The target is the flagellar biosynthesis protein FliS, from unclassified Paracoccaceae.

Target sequence: MKNKFAALHYKKTEKIDVPSSDDAQSILIKCYDELLKSIKSFQDNIVPNTDNLRKKSNSFSKALTIIYTLQSSIDFEKDLNIAKNLFQIYEFTRMALINEFKSCHVEKSLLAASALQEIRDTWRQIS

Starting minibinder: MTDFTDEEIEELVRMMPRNLREEWERILAEAAARGESPSAAFDRVDDDPGLLARLFEAMALDSDDPEMQRQYLELAEYFRRMD

Co-folded model of the target and the binder:
């Protein structure tokens, strides 16, 4: 990464388009649905055994892909307080998943899933 | 198994930061050449530690935060050793 500060700020500002409200809410809600399913599958398979050898890592990688994409898509120019809150929730979720992947023990991801569910329910109400 | 449609996978990829997006675009193009749908490719990647390692490296390249970069590189190494 060459000039990542300037390039990142420019790219984030330029990439944050205002999509149509119906299409934007549809993909966003689906991202939350898939993320929540992946977190639950990760939690249910947290201790690997012969029956679930790849389910933990599959669910983990899918959840991280979605979280990374959502976190990278935040528009800090539109509403700074909302953007900061979303970033913190996504970062909390990201760290919980990484730590639990290593520890094989479900902890903070339960709180993360609860917070994400509340956000998804809010988006569903206004859609 | 994902509930995303083929079109939704392509939309998700367009939302990704540059390095991650470019890796996914390459994966989807290779999948199309073999007759594999975007949805099928999205699910198959989770079973391929070599591809996962490349994707976590891309996430590291896209990350501004040195701690996030280190974590993604560590994950890339983990999956590379599984390959």
């Amino acid at each position: 990464m060459k000039n990542k500060f300037a390039a990142l700020h420019y790219k984030k500002t330029e990439k944050i388009d205002v999509p149509s409200s119906d299409d934007a809410q549809s993909i966003l809600i689906k991202c939350y649905d898939e993320l929540l399913k992946s977190i639950k599958s990760f939690q249910d398979n947290i201790v690997p055994n012969t029956d679930n050898l790849r389910k933990k890592s599959n669910s983990f990688s899918k959840a991280l892909t979605i979280i990374y994409t959502l976190q990278s898509s935040i528009d800090f120019e539109k509403d700074l307080n909302i953007a900061k809150n979303l970033f913190q929730i996504y970062e909390f979720t990201r760290m919980a998943l990484i730590n639990e992947f290593k520890s094989c023990h479900v902890e903070k991801s339960l709180l993360a899933a609860s917070a994400l569910q509340e956000i998804r329910d809010t988006w569903r109400q206004i859609s | 198994m994902t509930d995303f449609t083929d079109e939704e996978i392509e939309e998700l990829v367009r939302m990704m930061p540059r390095n991650l997006r470019e890796e996914w675009e390459r994966i989807l193009a290779e999948a199309a050449a073999r007759g594999e749908s975007p949805s099928a490719a999205f699910d198959r990647v989770d079973d391929d530690p070599g591809l996962l390692a490349r994707l976590f490296e891309a996430m590291a390249l896209d990350s501004d935060d040195p701690e996030m970069q280190r974590q993604y590189l560590e994950l890339a190494e983990y999956f590379r050793r599984m390959d």

Every structure and every change in binding described here is computed, not measured.

Problem: True or false: the swap Met59→Ala, in the binder's helix 4, is predicted to cost it some binding.

Solution: True, and the predicted loss is large. Met59 rests against the target's Thr65 and Tyr68, with a backbone hydrogen bond to Tyr68. With alanine, the complex cannot be placed reliably. Alanine keeps the backbone groups, so the long, greasy side chain is probably what is missed. The starting design remains the current lead.

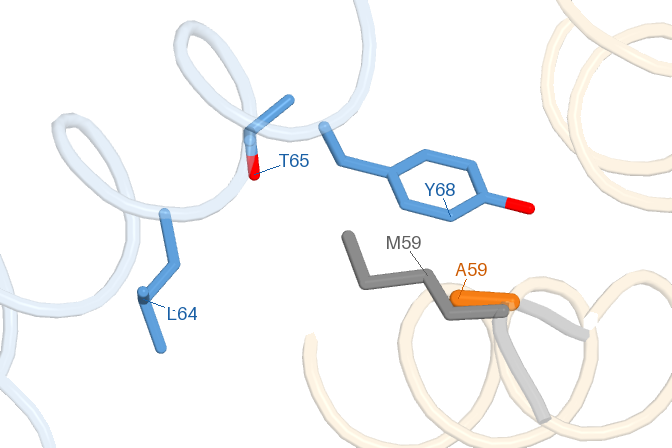
Met59→Ala beside the target's Leu64, Thr65 and Tyr68, with the old side chain gray, the new one orange and target residues blue. These views use one predicted model apiece and draw its polar contacts as dashes; some don't hold up in repeat predictions, and the text doesn't count them.

Problem: Does Phe4→Glu, in the binder's opening loop, reduce its predicted affinity?

Solution: Yes, it seems to fall sharply. Phe4 lies across the target's Ile27, Lys30, Cys31 and Glu34, and the variant has no dependable bound arrangement. Glutamate likely fails by bringing a charge onto nonpolar surface, close to the like charge of Glu34. Phe4 stays.

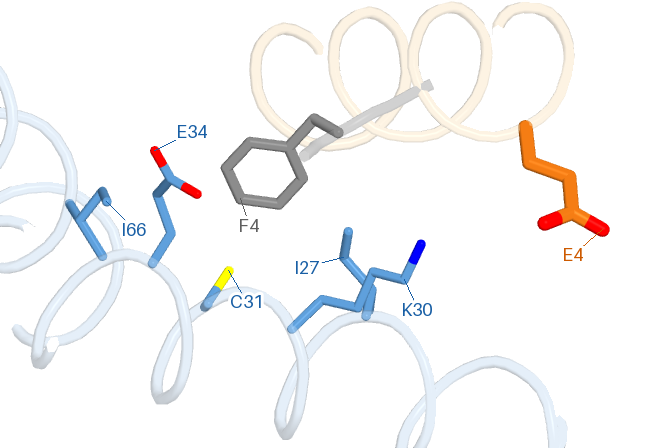
Phe4→Glu, with the variant laid onto the earlier pose, near the target's Ile27, Lys30, Cys31, Glu34 and Ile66.

Problem: Does Asp3→Gly, in the same loop, make this a better binder in the prediction?

Solution: Yes, it does. Asp3 forms a salt bridge with the target's Lys37 but sits close to the negative Glu34. Gly3 instead makes backbone hydrogen bonds to Lys30 and Glu34, and the binder's Phe4 now also reaches the target's Ile66. Removing the repulsion and freeing the backbone may let the loop settle closer. This design becomes the current lead.

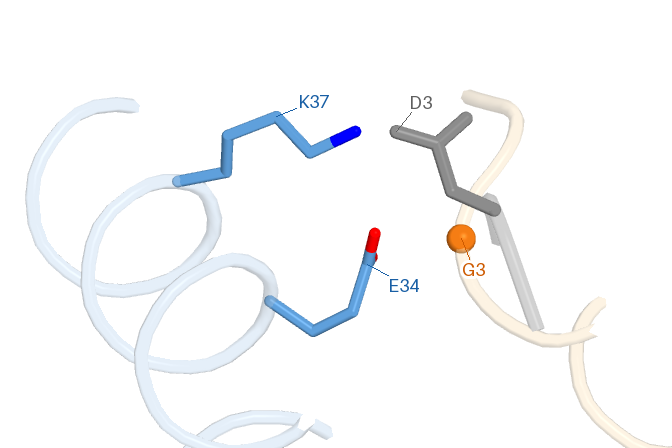
Asp3→Gly near the target's Glu34 and Lys37.

Problem: True or false: Phe42→Glu, in the binder's helix 3, is expected to weaken binding.

Solution: True, predicted binding drops. Phe42 leans on the target's Lys62, and Glu42 forms a salt bridge with it instead. Meanwhile the binder's Asp43 loses its own bridge to Lys62, and Asp46 loses a hydrogen bond to the target's Ser61. The new charge pair seems only to replace an old one, at the price of the ring's contact. Phe42 is kept.

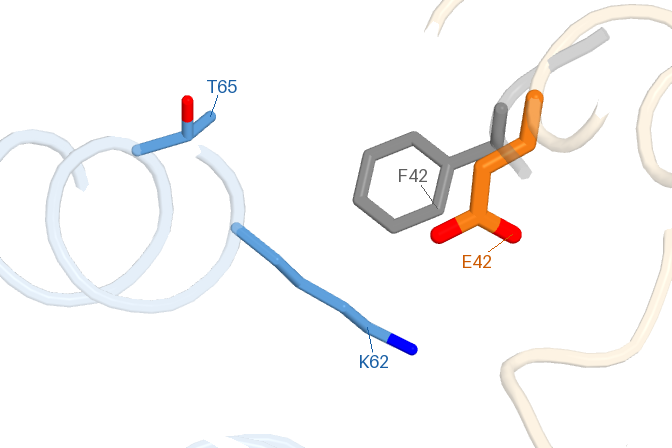
Phe42→Glu beside the target's Lys62 and Thr65.

Problem: Does Tyr72→Arg, in the binder's helix 5, lower the modelled affinity?

Solution: Yes, it appears to drop steeply. Tyr72 sits against the target's Tyr68, whereas the arginine variant yields no trustworthy complex. A flexible, charged chain is probably a poor substitute for a flat ring here. The current lead is unchanged.

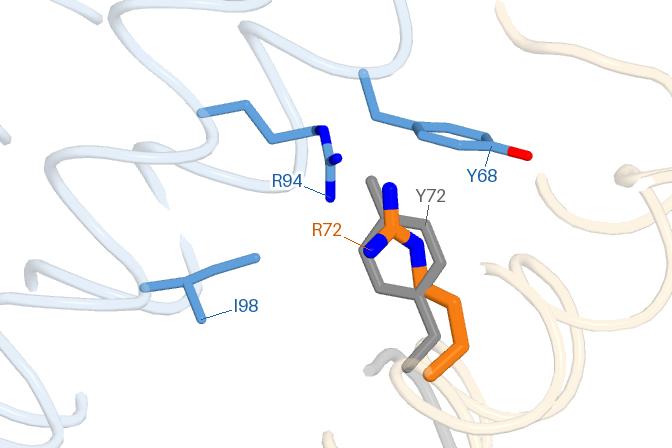
Tyr72→Arg, with the variant laid onto the earlier pose, near the target's Tyr68, Arg94 and Ile98.

Problem: Does Glu11→Pro, in the binder's helix 1, improve predicted binding?

Solution: No, it is about the same. Proline touches the target's Ile27 just as glutamate does, suggesting that the charge matters little. The binder's Thr2 gains a backbone hydrogen bond to the target's Lys62, while Phe42 and Asp43 lose hold of that lysine and Leu12 leaves the target's Thr69. These shifts may offset one another. The current lead keeps Glu11.

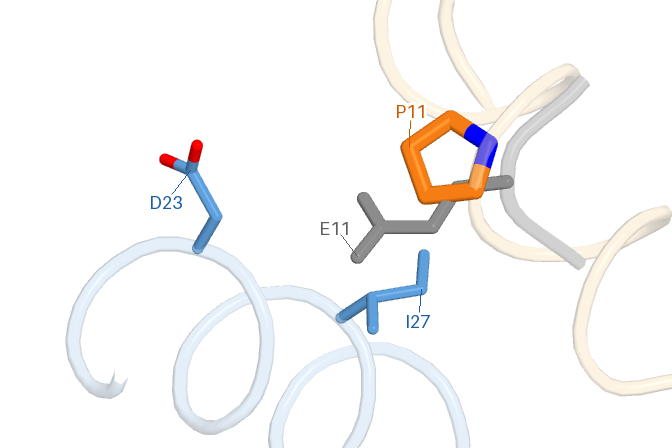
Glu11→Pro near the target's Asp23 and Ile27.

Problem: True or false: Gln71→His, in the binder's helix 5, would cost it some predicted binding.

Solution: True, much of it is lost in the prediction. Gln71 hydrogen bonds to the target's Arg94 and rests on Ile98. Histidine keeps the Ile98 contact but bonds to Lys102 instead. The binder's Asp65 also comes near the target's like-charged Glu91, and Asp43 loses its bridge to Lys62. The missing Arg94 bond and the new repulsion are plausible causes. Gln71 stays.

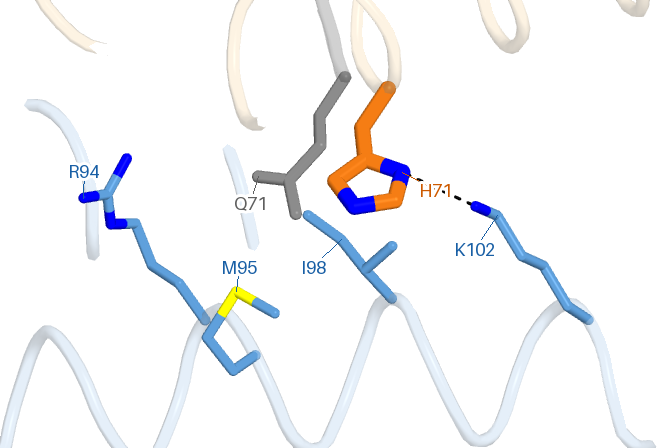
Gln71→His among the target's Arg94, Met95, Ile98 and Lys102.

Problem: Does Phe4→Tyr reduce the binder's computed affinity?

Solution: Yes, it seems to decrease greatly. In the current lead, Phe4 nestles among the target's Ile27, Lys30, Cys31, Glu34 and Ile66. Tyrosine adds only a hydroxyl, yet no convincing complex emerges. The site may lack room or a hydrogen bonding partner for that polar tip. The swap is dropped.

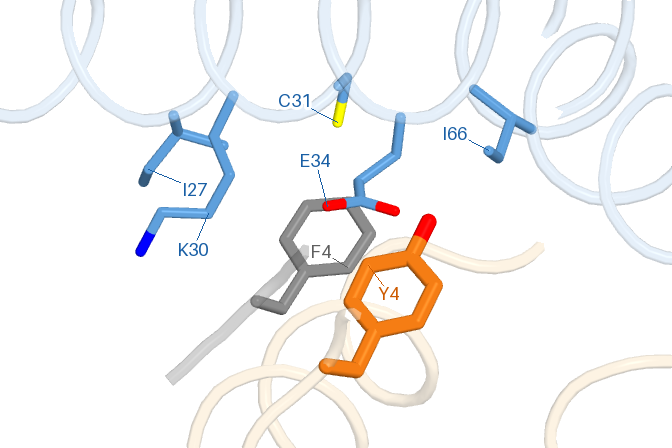
Phe4→Tyr among the target's Ile27, Lys30, Cys31, Glu34 and Ile66.

Problem: Is Tyr78→Arg, in the binder's helix 5, predicted to make a better binder?

Solution: No, a far worse one. Tyr78 lies against the target's Phe101, and with arginine the binder's placement becomes uncertain. Giving up ring-to-ring contact likely hurts, and a positive charge near the target's Lys102 may add to the cost. Tyr78 is retained.

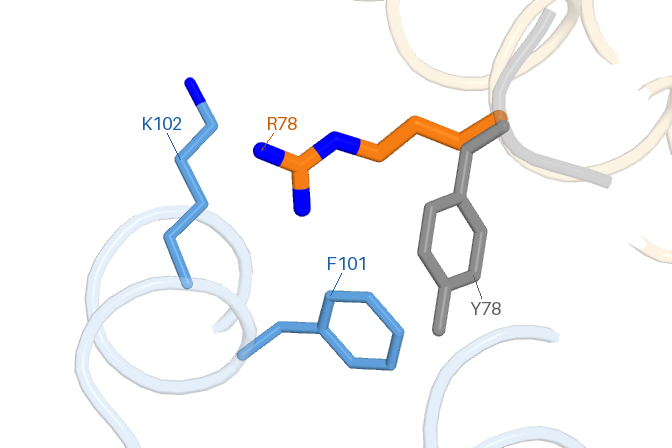
Tyr78→Arg beside the target's Phe101 and Lys102.

Problem: True or false: Phe79→Leu, also in the binder's helix 5, is expected to give up some binding.

Solution: True, and the expected loss is heavy. Phe79 presses on the target's Ser57, while leucine only grazes Ser57, Asn58 and Ser61. Contacts shift widely: the binder's Phe4 loses the target's Glu34 and Ile66, and Leu12 moves from Thr69 to Cys31. The binder's Leu52 and Met82 newly meet the target's Asn58 and Leu53, respectively, without making up the loss. The larger ring may help seat the whole binder, and it stays.

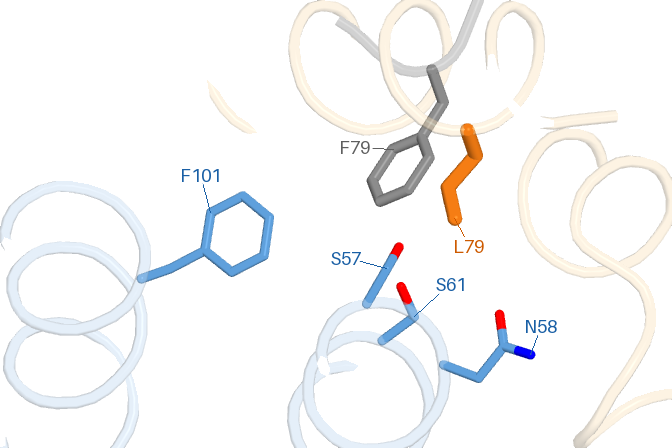
Phe79→Leu near the target's Ser57, Asn58, Ser61 and Phe101.

Problem: Does Phe4→Thr reduce the binder's predicted affinity?

Solution: Yes, it seems to fall a long way. Threonine is probably too short and polar to cover the target's patch around Ile27, Cys31 and Ile66, and the variant finds no reliable fit. Taken with the glutamate and tyrosine steps, this suggests a site that selects for both size and nonpolar character. Phe4 remains.

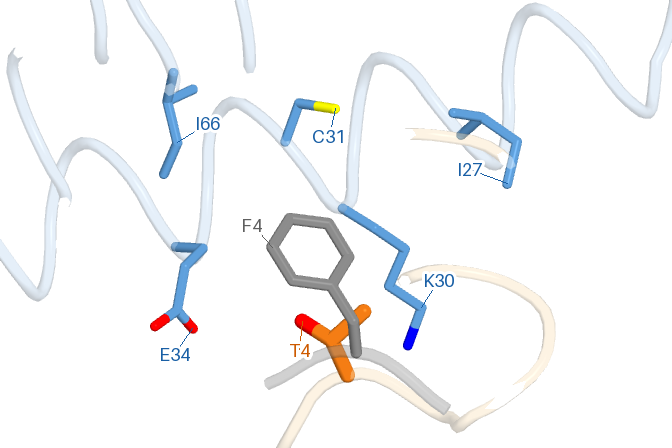
Phe4→Thr among the target's Ile27, Lys30, Cys31, Glu34 and Ile66.

Problem: Does Glu74→Gln, in the binder's helix 5, give a better binder by prediction?

Solution: No, a much worse one. Glu74 forms a salt bridge with the target's Lys102, which glutamine scarcely reaches. The binder's Phe4 also slips off the target's Ile66, and Asp62 off Tyr68. Since the old and new side chains are similar in size, the negative charge is likely what counts. Glu74 is kept.

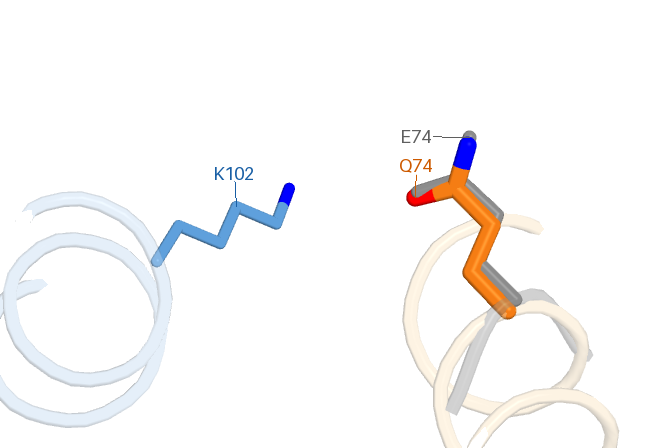
Glu74→Gln beside the target's Lys102.

Problem: True or false: Met59→Ser would weaken the modelled binding.

Solution: True, it weakens greatly. Methionine's contact with the target's Thr65 and Tyr68 gives way to a complex that cannot be modelled with assurance. Small and polar fares as poorly as small and nonpolar alanine, which points to a need for methionine's reach. The current lead stands.

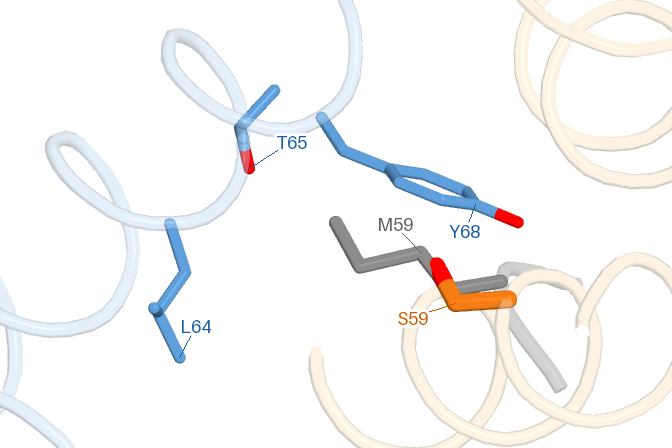
Met59→Ser near the target's Leu64, Thr65 and Tyr68.

Problem: Does Glu11→Leu lower the binder's expected affinity?

Solution: No, it seems steady. Glu11 touches the target's Ile27, while leucine merely brushes the target's Pro19. Together with the proline step, this suggests that the position contributes little. With no clear gain, Glu11 stays.

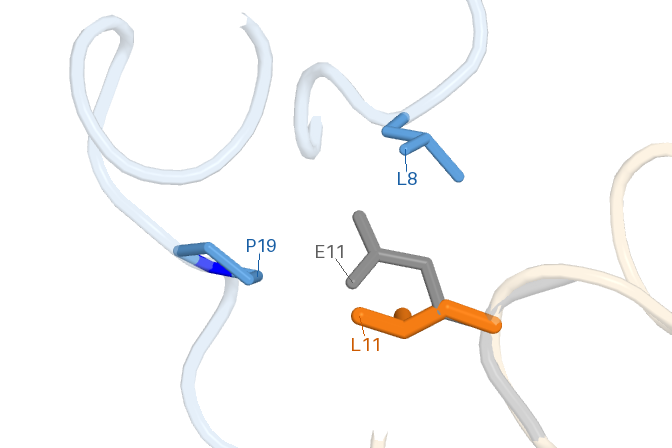
Glu11→Leu, with the old binder laid onto the new pose, near the target's Leu8 and Pro19.

Problem: Does Leu75→Phe, in the binder's helix 5, make it a better binder in the model?

Solution: No, it is predicted to be far worse. Both side chains meet the target's Phe60, Ile98 and Phe101, so the local contacts do not explain the result. Farther away, the binder's Phe4 loses the target's Ile66 and Leu12 loses Thr69. The bulkier ring may nudge the binder out of its seat. Leu75 is retained.

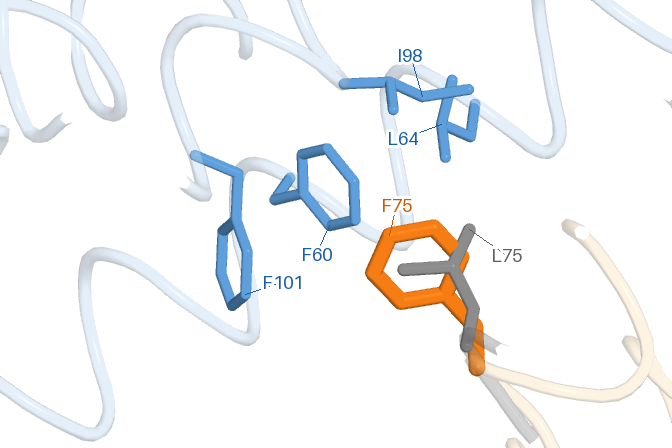
Leu75→Phe among the target's Phe60, Leu64, Ile98 and Phe101.

Problem: True or false: Asp46→Phe, in the binder's helix 3, is predicted to cost it some binding.

Solution: False; it gains predicted binding. Asp46 touches the target's Asn58, hydrogen bonds to Ser61 and forms a salt bridge with Lys62. Phenylalanine gives up those polar bonds, and the binder's Asp43 loses its bridge to Lys62 too, but the ring spreads over Asn58, Ser61, Lys62 and Thr65. Covering the carbon-rich parts of these polar residues seems worth more than exposed charge pairs. This design becomes the current lead.

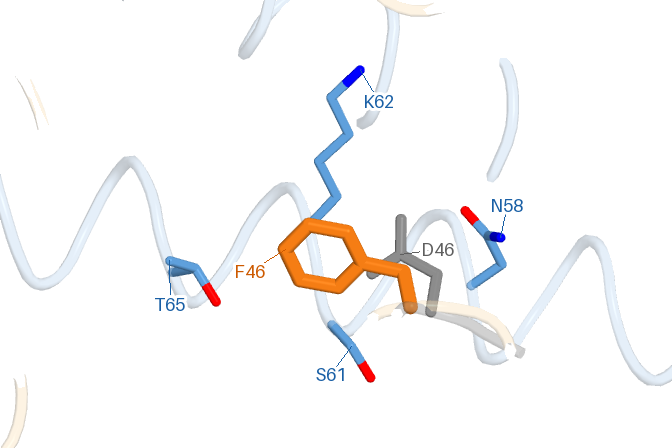
Asp46→Phe beside the target's Asn58, Ser61, Lys62 and Thr65.

The best design overall carries Asp3→Gly and Asp46→Phe. It is predicted to bind far better than the start, with a confidently modelled interface.

Final sequence: MTGFTDEEIEELVRMMPRNLREEWERILAEAAARGESPSAAFDRVFDDPGLLARLFEAMALDSDDPEMQRQYLELAEYFRRMD

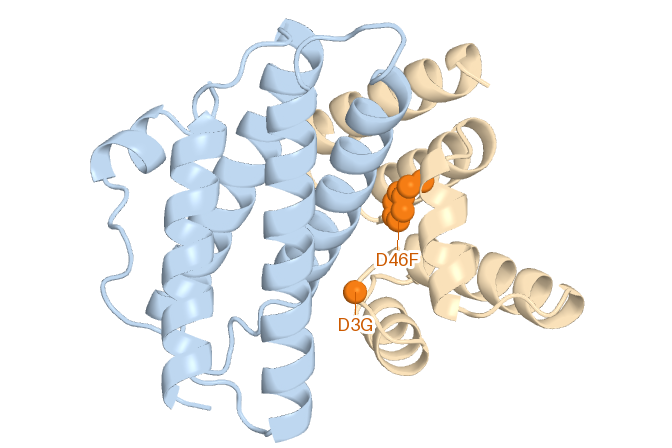
The whole final complex, with the target pale blue, the binder pale orange and the side chains that differ from the start as orange spheres.

For this target, the predictions favor well-fitted nonpolar and aromatic side chains. The binder's Phe4 covers the target's patch around Ile27, Cys31 and Ile66, helped by Gly3, which brings no negative charge near Glu34. The binder's Met59 and Tyr72 meet the target's Tyr68, Leu75 and Tyr78 meet Phe101, and Phe79 meets Ser57. Around the target's Lys62, rings at binder positions 42 and 46 are preferred to acids. The polar links worth keeping are the binder's Gln71 to the target's Arg94, and Glu74 to Lys102. Binder position 11 appears tolerant.

The predictions argue against smaller side chains at binder positions 59 and 79, polar groups at 4, arginine at 72 or 78, histidine at 71, loss of the charge at 74 and extra bulk at 75.